The target was a conserved protein from Lactobacillus crispatus.

Target sequence: MYKIVFYQDKNGRREVEEYLKRISSSKQLNDKRVAGKLCYQLELLELLGPQIEYPQARFLRGLKYPIWELRPLPERVFFIAWQKDNFVLLSHYTKDQNKTDIKQLNHAIRLADDWFERFGK

Starting nanobody (VHH), numbered sequentially along the chain: QVQLVESGGGLVQPGGSLRLSCAASGFTFSDYAMYWVRQPPGKGLEWVSGIFASGSIKIYADSVEGRFTIIRDNDKKMVYLQMTSLKTEDTAVYYCAKGGGFVSELSGDYEGQGTQVTVSS

Structure prediction before any mutation:
């Protein structure tokens, strides 16, 4: 059984946890659909860990860290492995066909840097 | 044959407390997230709270956060909802739900009969 951890910044803000709470409580149909997908994918991540498969999650190659993305489409949630059997959920974004993913990836990398500086690899 | 049996509902005054129980059988309880949803009179289902399989992640709807606590006991295959500071708007039939199909729990396909909570002066 793997453990899911929410990234928390120095001010105590937990971007992904706050997002999950908001969409789980929303009456908007699109939010309900994303909430269902995200919760299902987190259940799979907790059960399967790194054996979680596309299209539920995808490994991102060529980055400073081994970053994965969960795919509660159209949303993305970036996460990393941390120590034995932990995964840290870093950030989320809505993928627009015309928006650059590089800005969102760099944000996730900065959050991973911060996490590892504070808590170790 | 998944079975979920809710209990512990009743009539309580505003500001009161109540603890709901859900007894689970027919599946490997410790492998699945568990959820509470509710149906207020004349309204659709709404999500209340969730607890993931490890028990370390608990999430709540904004309307109940700070007042309700979700708890699981994997040895007894039980999930609980400790409710405090109850309000008239908490009046509903409460259902527990097994993870692994979170979107379908909001569609009204529940294994249990639910337990009625009535908050009234």
């Amino acid at each position: 059984m793997y453990k899911i951890v929410f990234y928390q910044d120095k001010n105590g803000r937990r971007e992904v946890e706050e997002y999950l709470k908001r969409i789980s409580s929303s009456k908007q149909l699109n939010d309900k659909r994303v909430a269902g997908k995200l919760c299902y994918q987190l259940e799979l991540l907790e059960l399967l860990g790194p054996q979680i498969e596309y299209p539920q999650a995808r490994f991102l190659r060529g980055l400073k860290y081994p970053i994965w993305e969960l795919r509660p489409l159209p949303e993305r949630v970036f996460f990393i492995a941390w120590q034995k059997d932990n995964f840290v959920l870093l950030s989320h974004y809505t993928k627009d066909q015309n928006k650059t993913d590089i800005k969102q990836l760099n944000h996730a990398i900065r959050l991973a840097d911060d996490w590892f500086e504070r808590f170790g690899k | 044959q998944v079975q979920l049996v809710e209990s512990g509902g009743g009539l309580v005054q505003p500001g009161g407390s109540l603890r709901l129980s859900c007894a689970a059988s027919g599946f490997t309880f410790s492998d699945y997230a568990m959820y509470w949803v509710r149906q207020p009179p004349g309204k659709g289902l709404e999500w209340v709270s969730g607890i993931f399989a490890s028990g370390s992640i608990k999430i709540y709807a904004d309307s109940v956060e700070g007042r309700f606590t979700i708890i699981r006991d994997n040895d007894k295959k039980m999930v609980y909802l400790q409710m405090t500071s109850l309000k008239t708007e908490d009046t509903a039939v409460y259902y527990c739900a097994k993870g692994g199909g979170f979107v379908s729990e909001l569609s009204g396909d529940y294994e249990g009969q639910g337990t009625q909570v009535t908050v009234s002066s």

All structures and binding effects below were computed, and none was tested by experiment.

The first step, A33S, added a hydroxyl to a binder alanine that rested against target E43. The change was predicted to be deleterious, and the starting design remained the template, the design on which further changes were made. The variant could not be placed reliably on the target, so no contacts were available to explain the result.

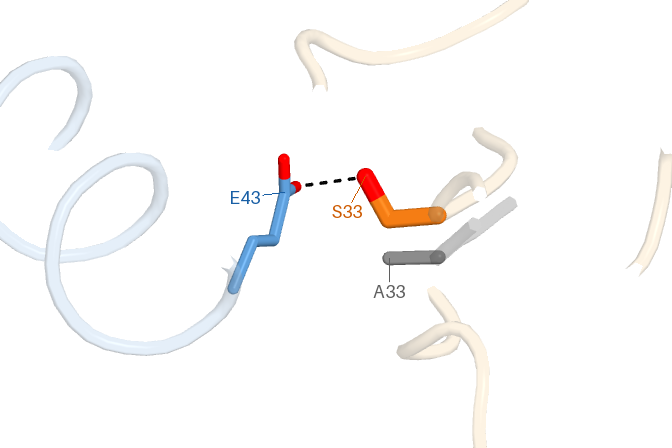
A33S beside target E43, with the old side chain in gray, the new one in orange and the target in blue. Only one of the repeated predictions is pictured each time, with dashes for its possible hydrogen bonds; the text goes by what most predictions agree on, which may be fewer bonds.

S54D replaced a serine that hydrogen-bonded to target E46 through both its backbone and its side chain. This was expected to reduce affinity sharply and was dropped. No dependable binding geometry emerged, but a carboxylate would probably repel the glutamate, and it cannot donate a hydrogen bond as the hydroxyl did.

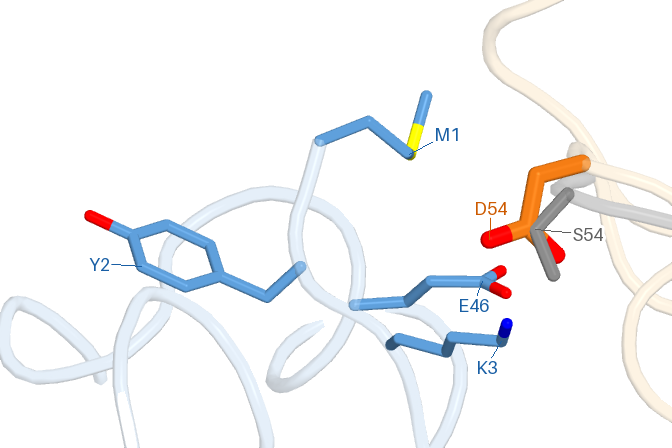
S54D overlaid on the template's pose, with target M1, Y2, K3 and E46.

G99T put a branched side chain on a glycine that only grazed target E43. The variant was expected to be a weaker binder, so glycine stayed. Its placement was uncertain; threonine may have needed more room or restricted the shape of the loop.

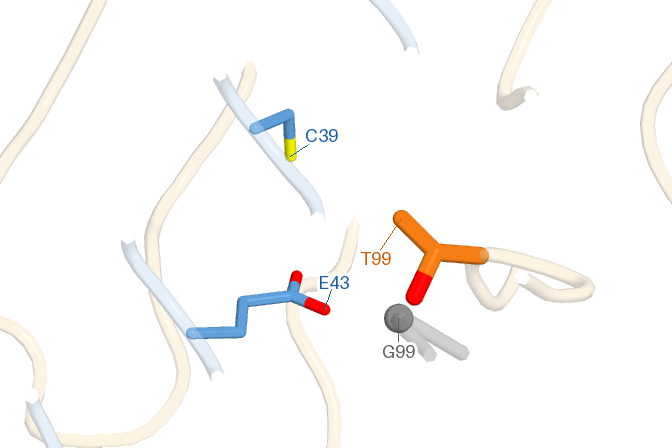
G99T with target C39 and E43.

Binder F102 lay against target A35 and G36, and F102N exchanged its ring for a small amide. The change was predicted to be neutral and was not adopted. The asparagine just brushed target R33, while binder E65 stopped packing against target K21. Apparently the ring contributed little in this template.

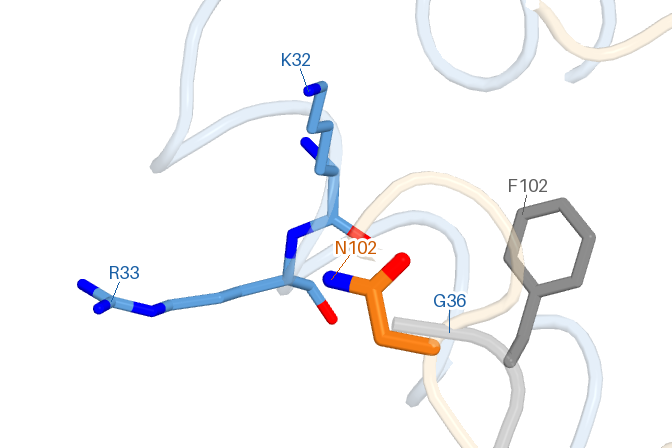
F102N with target K32, R33 and G36, the old binder superimposed on the new pose.

S54H returned to the serine that bonded to target E46, this time introducing an imidazole ring. It was predicted to be strongly deleterious, leaving the template unchanged. The complex could not be modeled with confidence. Since histidine and aspartate fared alike, negative charge was unlikely to be the whole explanation, and the site may need serine's small size and hydroxyl.

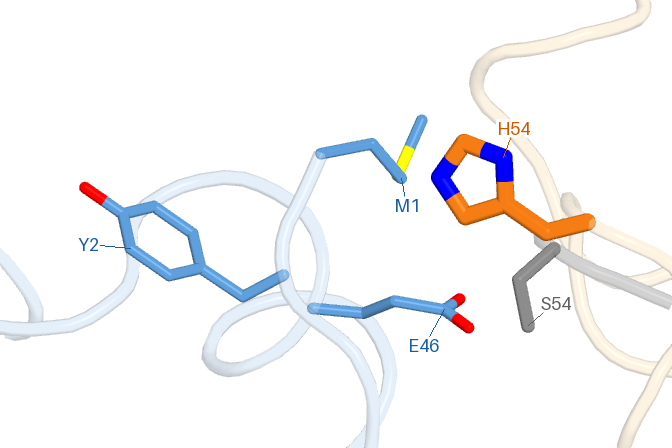
S54H overlaid on the template's pose, with target M1, Y2 and E46.

In S30W, a serine in marginal contact with target M1 became a tryptophan. The step was expected to reduce affinity and was set aside. With no trustworthy pose, there was no sign that the large ring found a partner, and the cause of the decline stayed unclear.

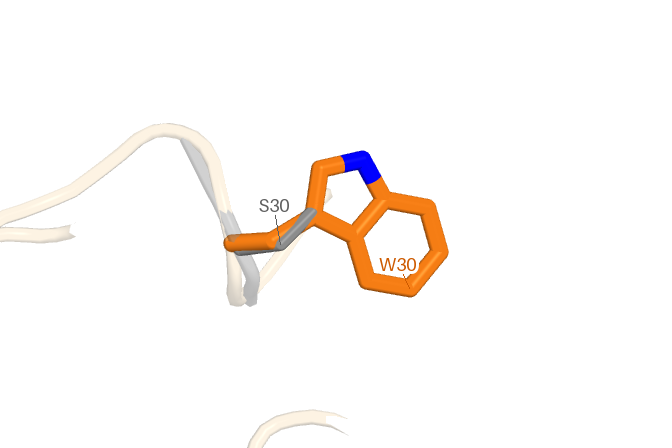
S30W overlaid on the template's pose, with no target residue near enough to draw.

Y35M removed a tyrosine that hydrogen-bonded to target E43. A weaker binder was expected, and tyrosine was retained. The variant's position on the target was unresolved, although methionine's inability to supply that hydrogen bond offered a plausible reason.

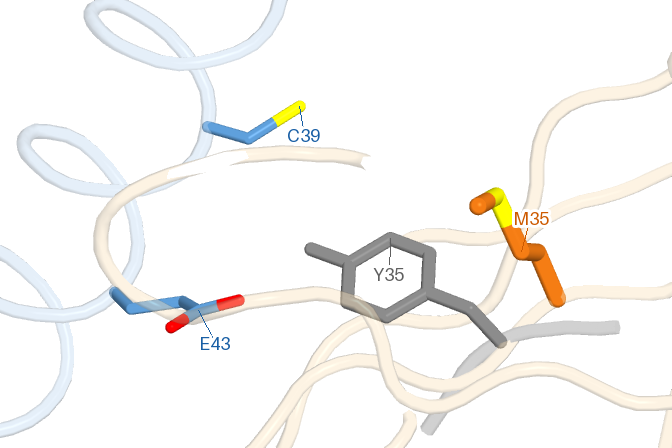
Y35M with target C39 and E43.

Next, D31L made a hydrophobic residue of an aspartate that lightly touched target M1 and L47. The change was predicted to be beneficial, and this variant became the template. Leucine touched the same residues just as lightly, while binder L106 gained packing against target A35. Removing a negative charge near nonpolar and acidic target residues may have helped, but the local contacts did not settle the question.

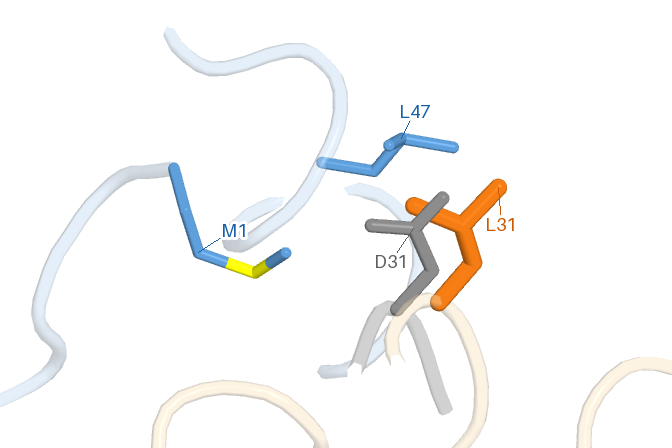
D31L with target M1 and L47.

The following step combined L31N/Y32Q/A33S/F52L. In the template, L31 skimmed target M1 and L47, Y32 had no consistent partner, A33 rested on target E43, and F52 covered target C39, L42, E43 and E46. Together the changes were expected to enhance affinity, and all were carried forward.

The binder shifted on the target. Its S33 packed against target E43 and hydrogen-bonded to it through backbone and side chain, its L52 lay against target L42 and E46, and its N31 and Q32 made only glancing contacts. Binder F102 gained packing on target L20 and C39. In exchange, binder Y35 and G100 lost their bonds to target E43, and binder E65 its packing on target K21. The smaller residue at 52 may have let serine reach the glutamate, which would explain why A33S had fared differently alone, but no single change could be credited.

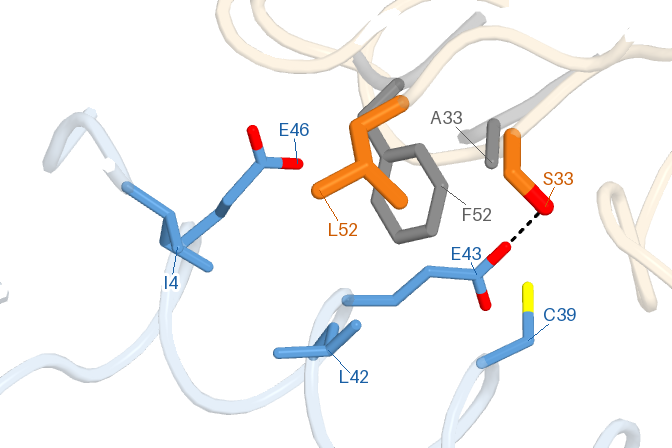
F52L and A33S with target I4, C39, L42, E43 and E46.

F102Y added a hydroxyl to the ring that now sat against target L20, S24 and C39. The variant was expected to be a much weaker binder and was discarded. Tyrosine lay against target K32 instead, and binder I59 lost its contact with target F6. The largely nonpolar site probably could not accommodate the hydroxyl. The neutral prediction for F102N had come before the ring occupied this site, suggesting that a position's tolerance can change with the pose.

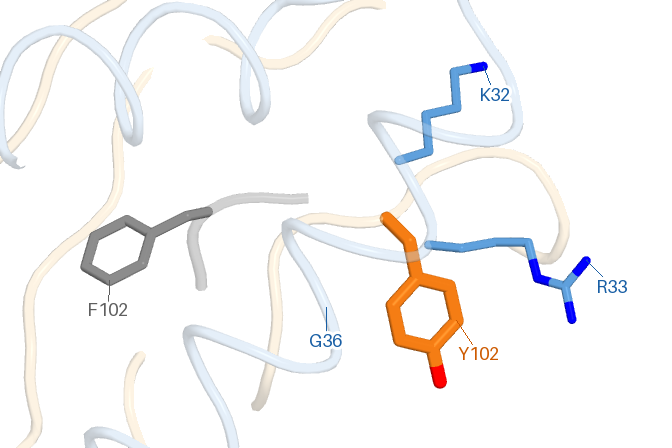
F102Y with target K32, R33 and G36, the old binder superimposed on the new pose.

S30R/L52F/S54R/I57T altered a serine at the fringe of target M1, the leucine on target L42 and E46, the serine that touched target M1 and bonded to E46, and an isoleucine on target I4 and F6. The set was predicted to be highly deleterious, and the template was kept.

In a shifted pose, binder R30 had no stable partner, F52 packed on target C39, L42 and E43, and R54 touched target M1 without bonding to E46. Binder T57 did bond to that glutamate but gave up the hydrophobic contacts. Binder A53 lost its hold on target M1 and E46, and binder S33 its packing on target E43. Losing S54 was a likely contributor, given the earlier single changes there, though its share was not isolated.

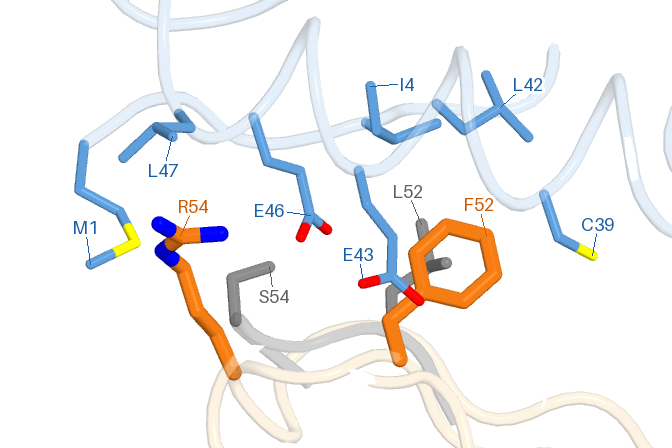
L52F and S54R with target M1, I4, C39, L42, E43, E46 and L47.

A53N enlarged an alanine that touched target M1 and bonded through its backbone to target E46. This change was predicted to be beneficial and entered the template. Asparagine preserved those interactions, packed against target E43 and hydrogen-bonded to that residue's backbone. Binder N31 also gained packing on target L47, and binder L52 on target E43. The short amide seemed to add an anchor without disturbing its neighbors.

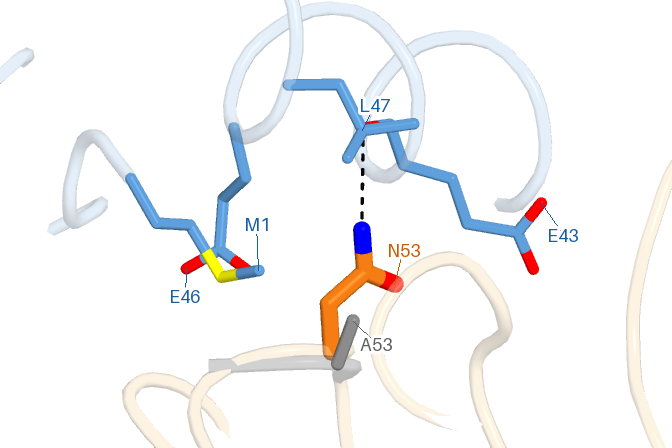
A53N with target M1, E43, E46 and L47.

M34S shortened a methionine that had no lasting contact with the target. The variant was expected to be a stronger binder and became the new template. Serine made no steady contact either, but hydrogen bonds appeared between the backbone of binder L45 and target K27, and between binder S104 and the backbone of target S26. This position usually points into a nanobody's core, so the effect was probably indirect, perhaps an adjustment of the loops.

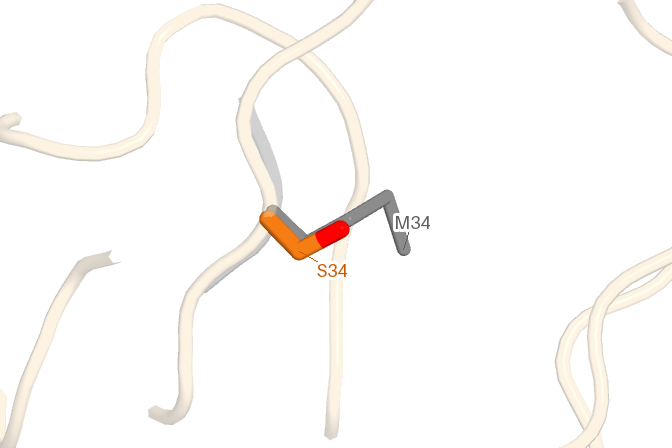
M34S, with no target residue near enough to draw.

L52K/N53K/S54N/S56W rebuilt a single binder loop. Its L52 had packed on target I4, L42, E43 and E46, while its N53, S54 and S56 all hydrogen-bonded to target E46. Binder S56 also lay against target K3 and I4, bonding to the latter's backbone. The step was expected to reduce affinity greatly and was rejected. No reliable complex was obtained; the larger side chains plausibly disrupted the close network around the glutamate.

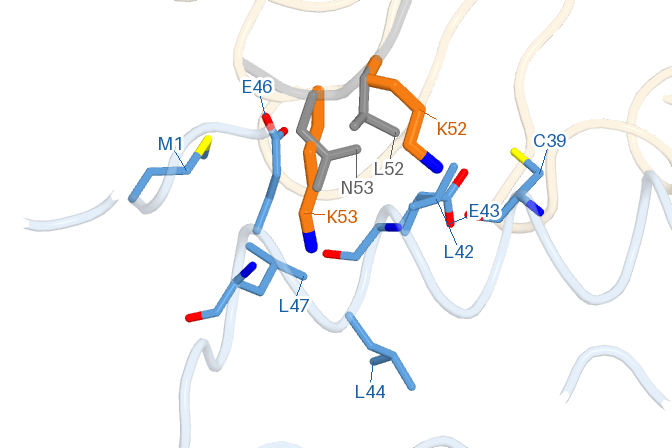
L52K and N53K overlaid on the template's pose, with target M1, C39, L42, E43, L44, E46 and L47.

S30N placed an amide where serine scarcely reached target M1. The prediction was neutral, so serine stayed. Asparagine made the same faint contact, consistent with a peripheral position. Binder L45 lost its bond to target K27 and binder V103 its packing on target A35, without evident cost.

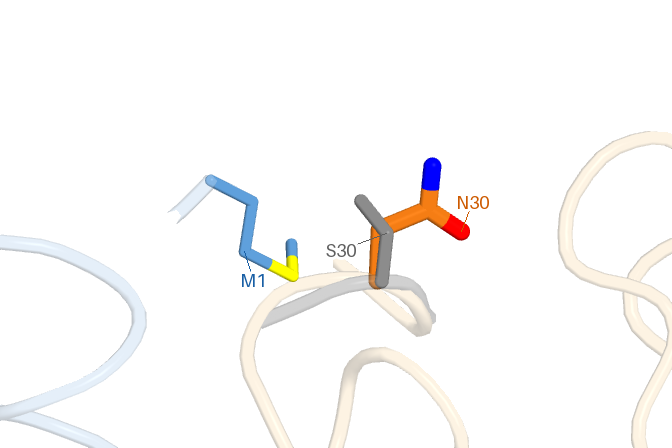
S30N with target M1.

N53K gave a positive charge to the position where asparagine touched target M1 and bonded to target E43 and E46. A far weaker binder was expected, and the change was not kept. Lysine formed a salt bridge with target E43, and binder L52 gained contact with target C39, but the asparagine's hydrogen bonds disappeared. Binder S33 also lost its backbone bond and packing with target E43, and binder N31 its packing on target L47. Pairing opposite charges apparently could not compensate for the disturbed network.

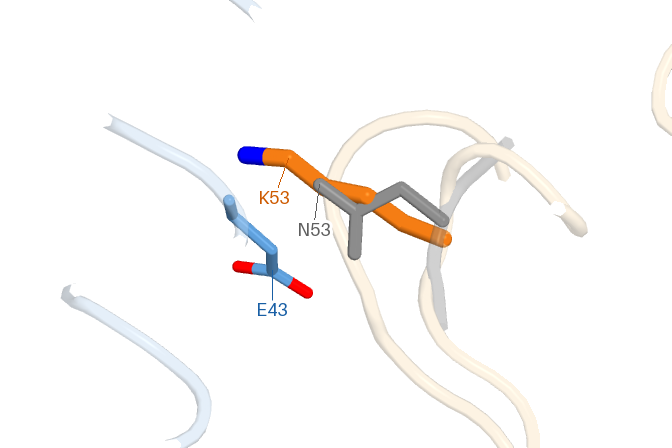
N53K with target E43, the old binder superimposed on the new pose.

The best design overall was the template established by M34S, carrying D31N/Y32Q/A33S/M34S/F52L/A53N relative to the start. It was expected to be a much stronger binder than the starting nanobody, and its interface was modeled with confidence.

Final sequence: QVQLVESGGGLVQPGGSLRLSCAASGFTFSNQSSYWVRQPPGKGLEWVSGILNSGSIKIYADSVEGRFTIIRDNDKKMVYLQMTSLKTEDTAVYYCAKGGGFVSELSGDYEGQGTQVTVSS

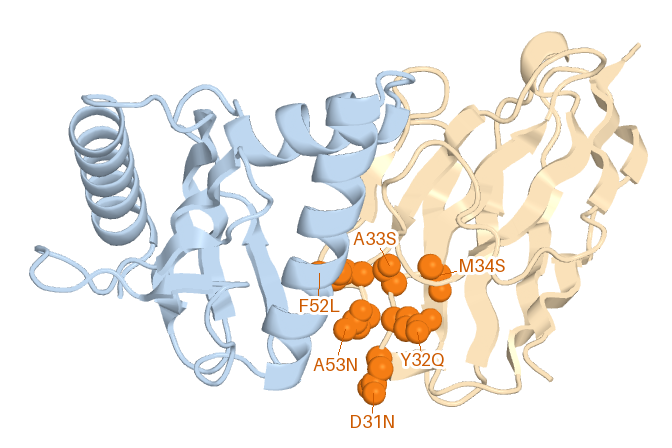
The whole final complex, with the target in pale blue, the binder in pale orange and side chains that differ from the start as orange spheres.

Taken together, the predictions favored a binder that met target E43 and E46 with compact, uncharged hydrogen-bond donors: serine at binder positions 33, 54 and 56, and asparagine at 53. Serine at 33 was favored only in company with other changes. Around this polar center, the preferred design used nonpolar side chains, with L52 on target I4 and L42, I57 and I59 around target F6, and F102 on target L20 and C39. An uncharged residue at binder position 31 and serine at 34 were also favored, for less certain reasons. The predictions argued against aspartate or histidine at binder position 54, lysine at 53, tryptophan at 30, methionine at 35, threonine at 99, and a hydroxyl on the ring at 102 once it occupied its nonpolar site. Although the central patch was acidic, well-placed neutral donors were expected to serve it better than added positive charge.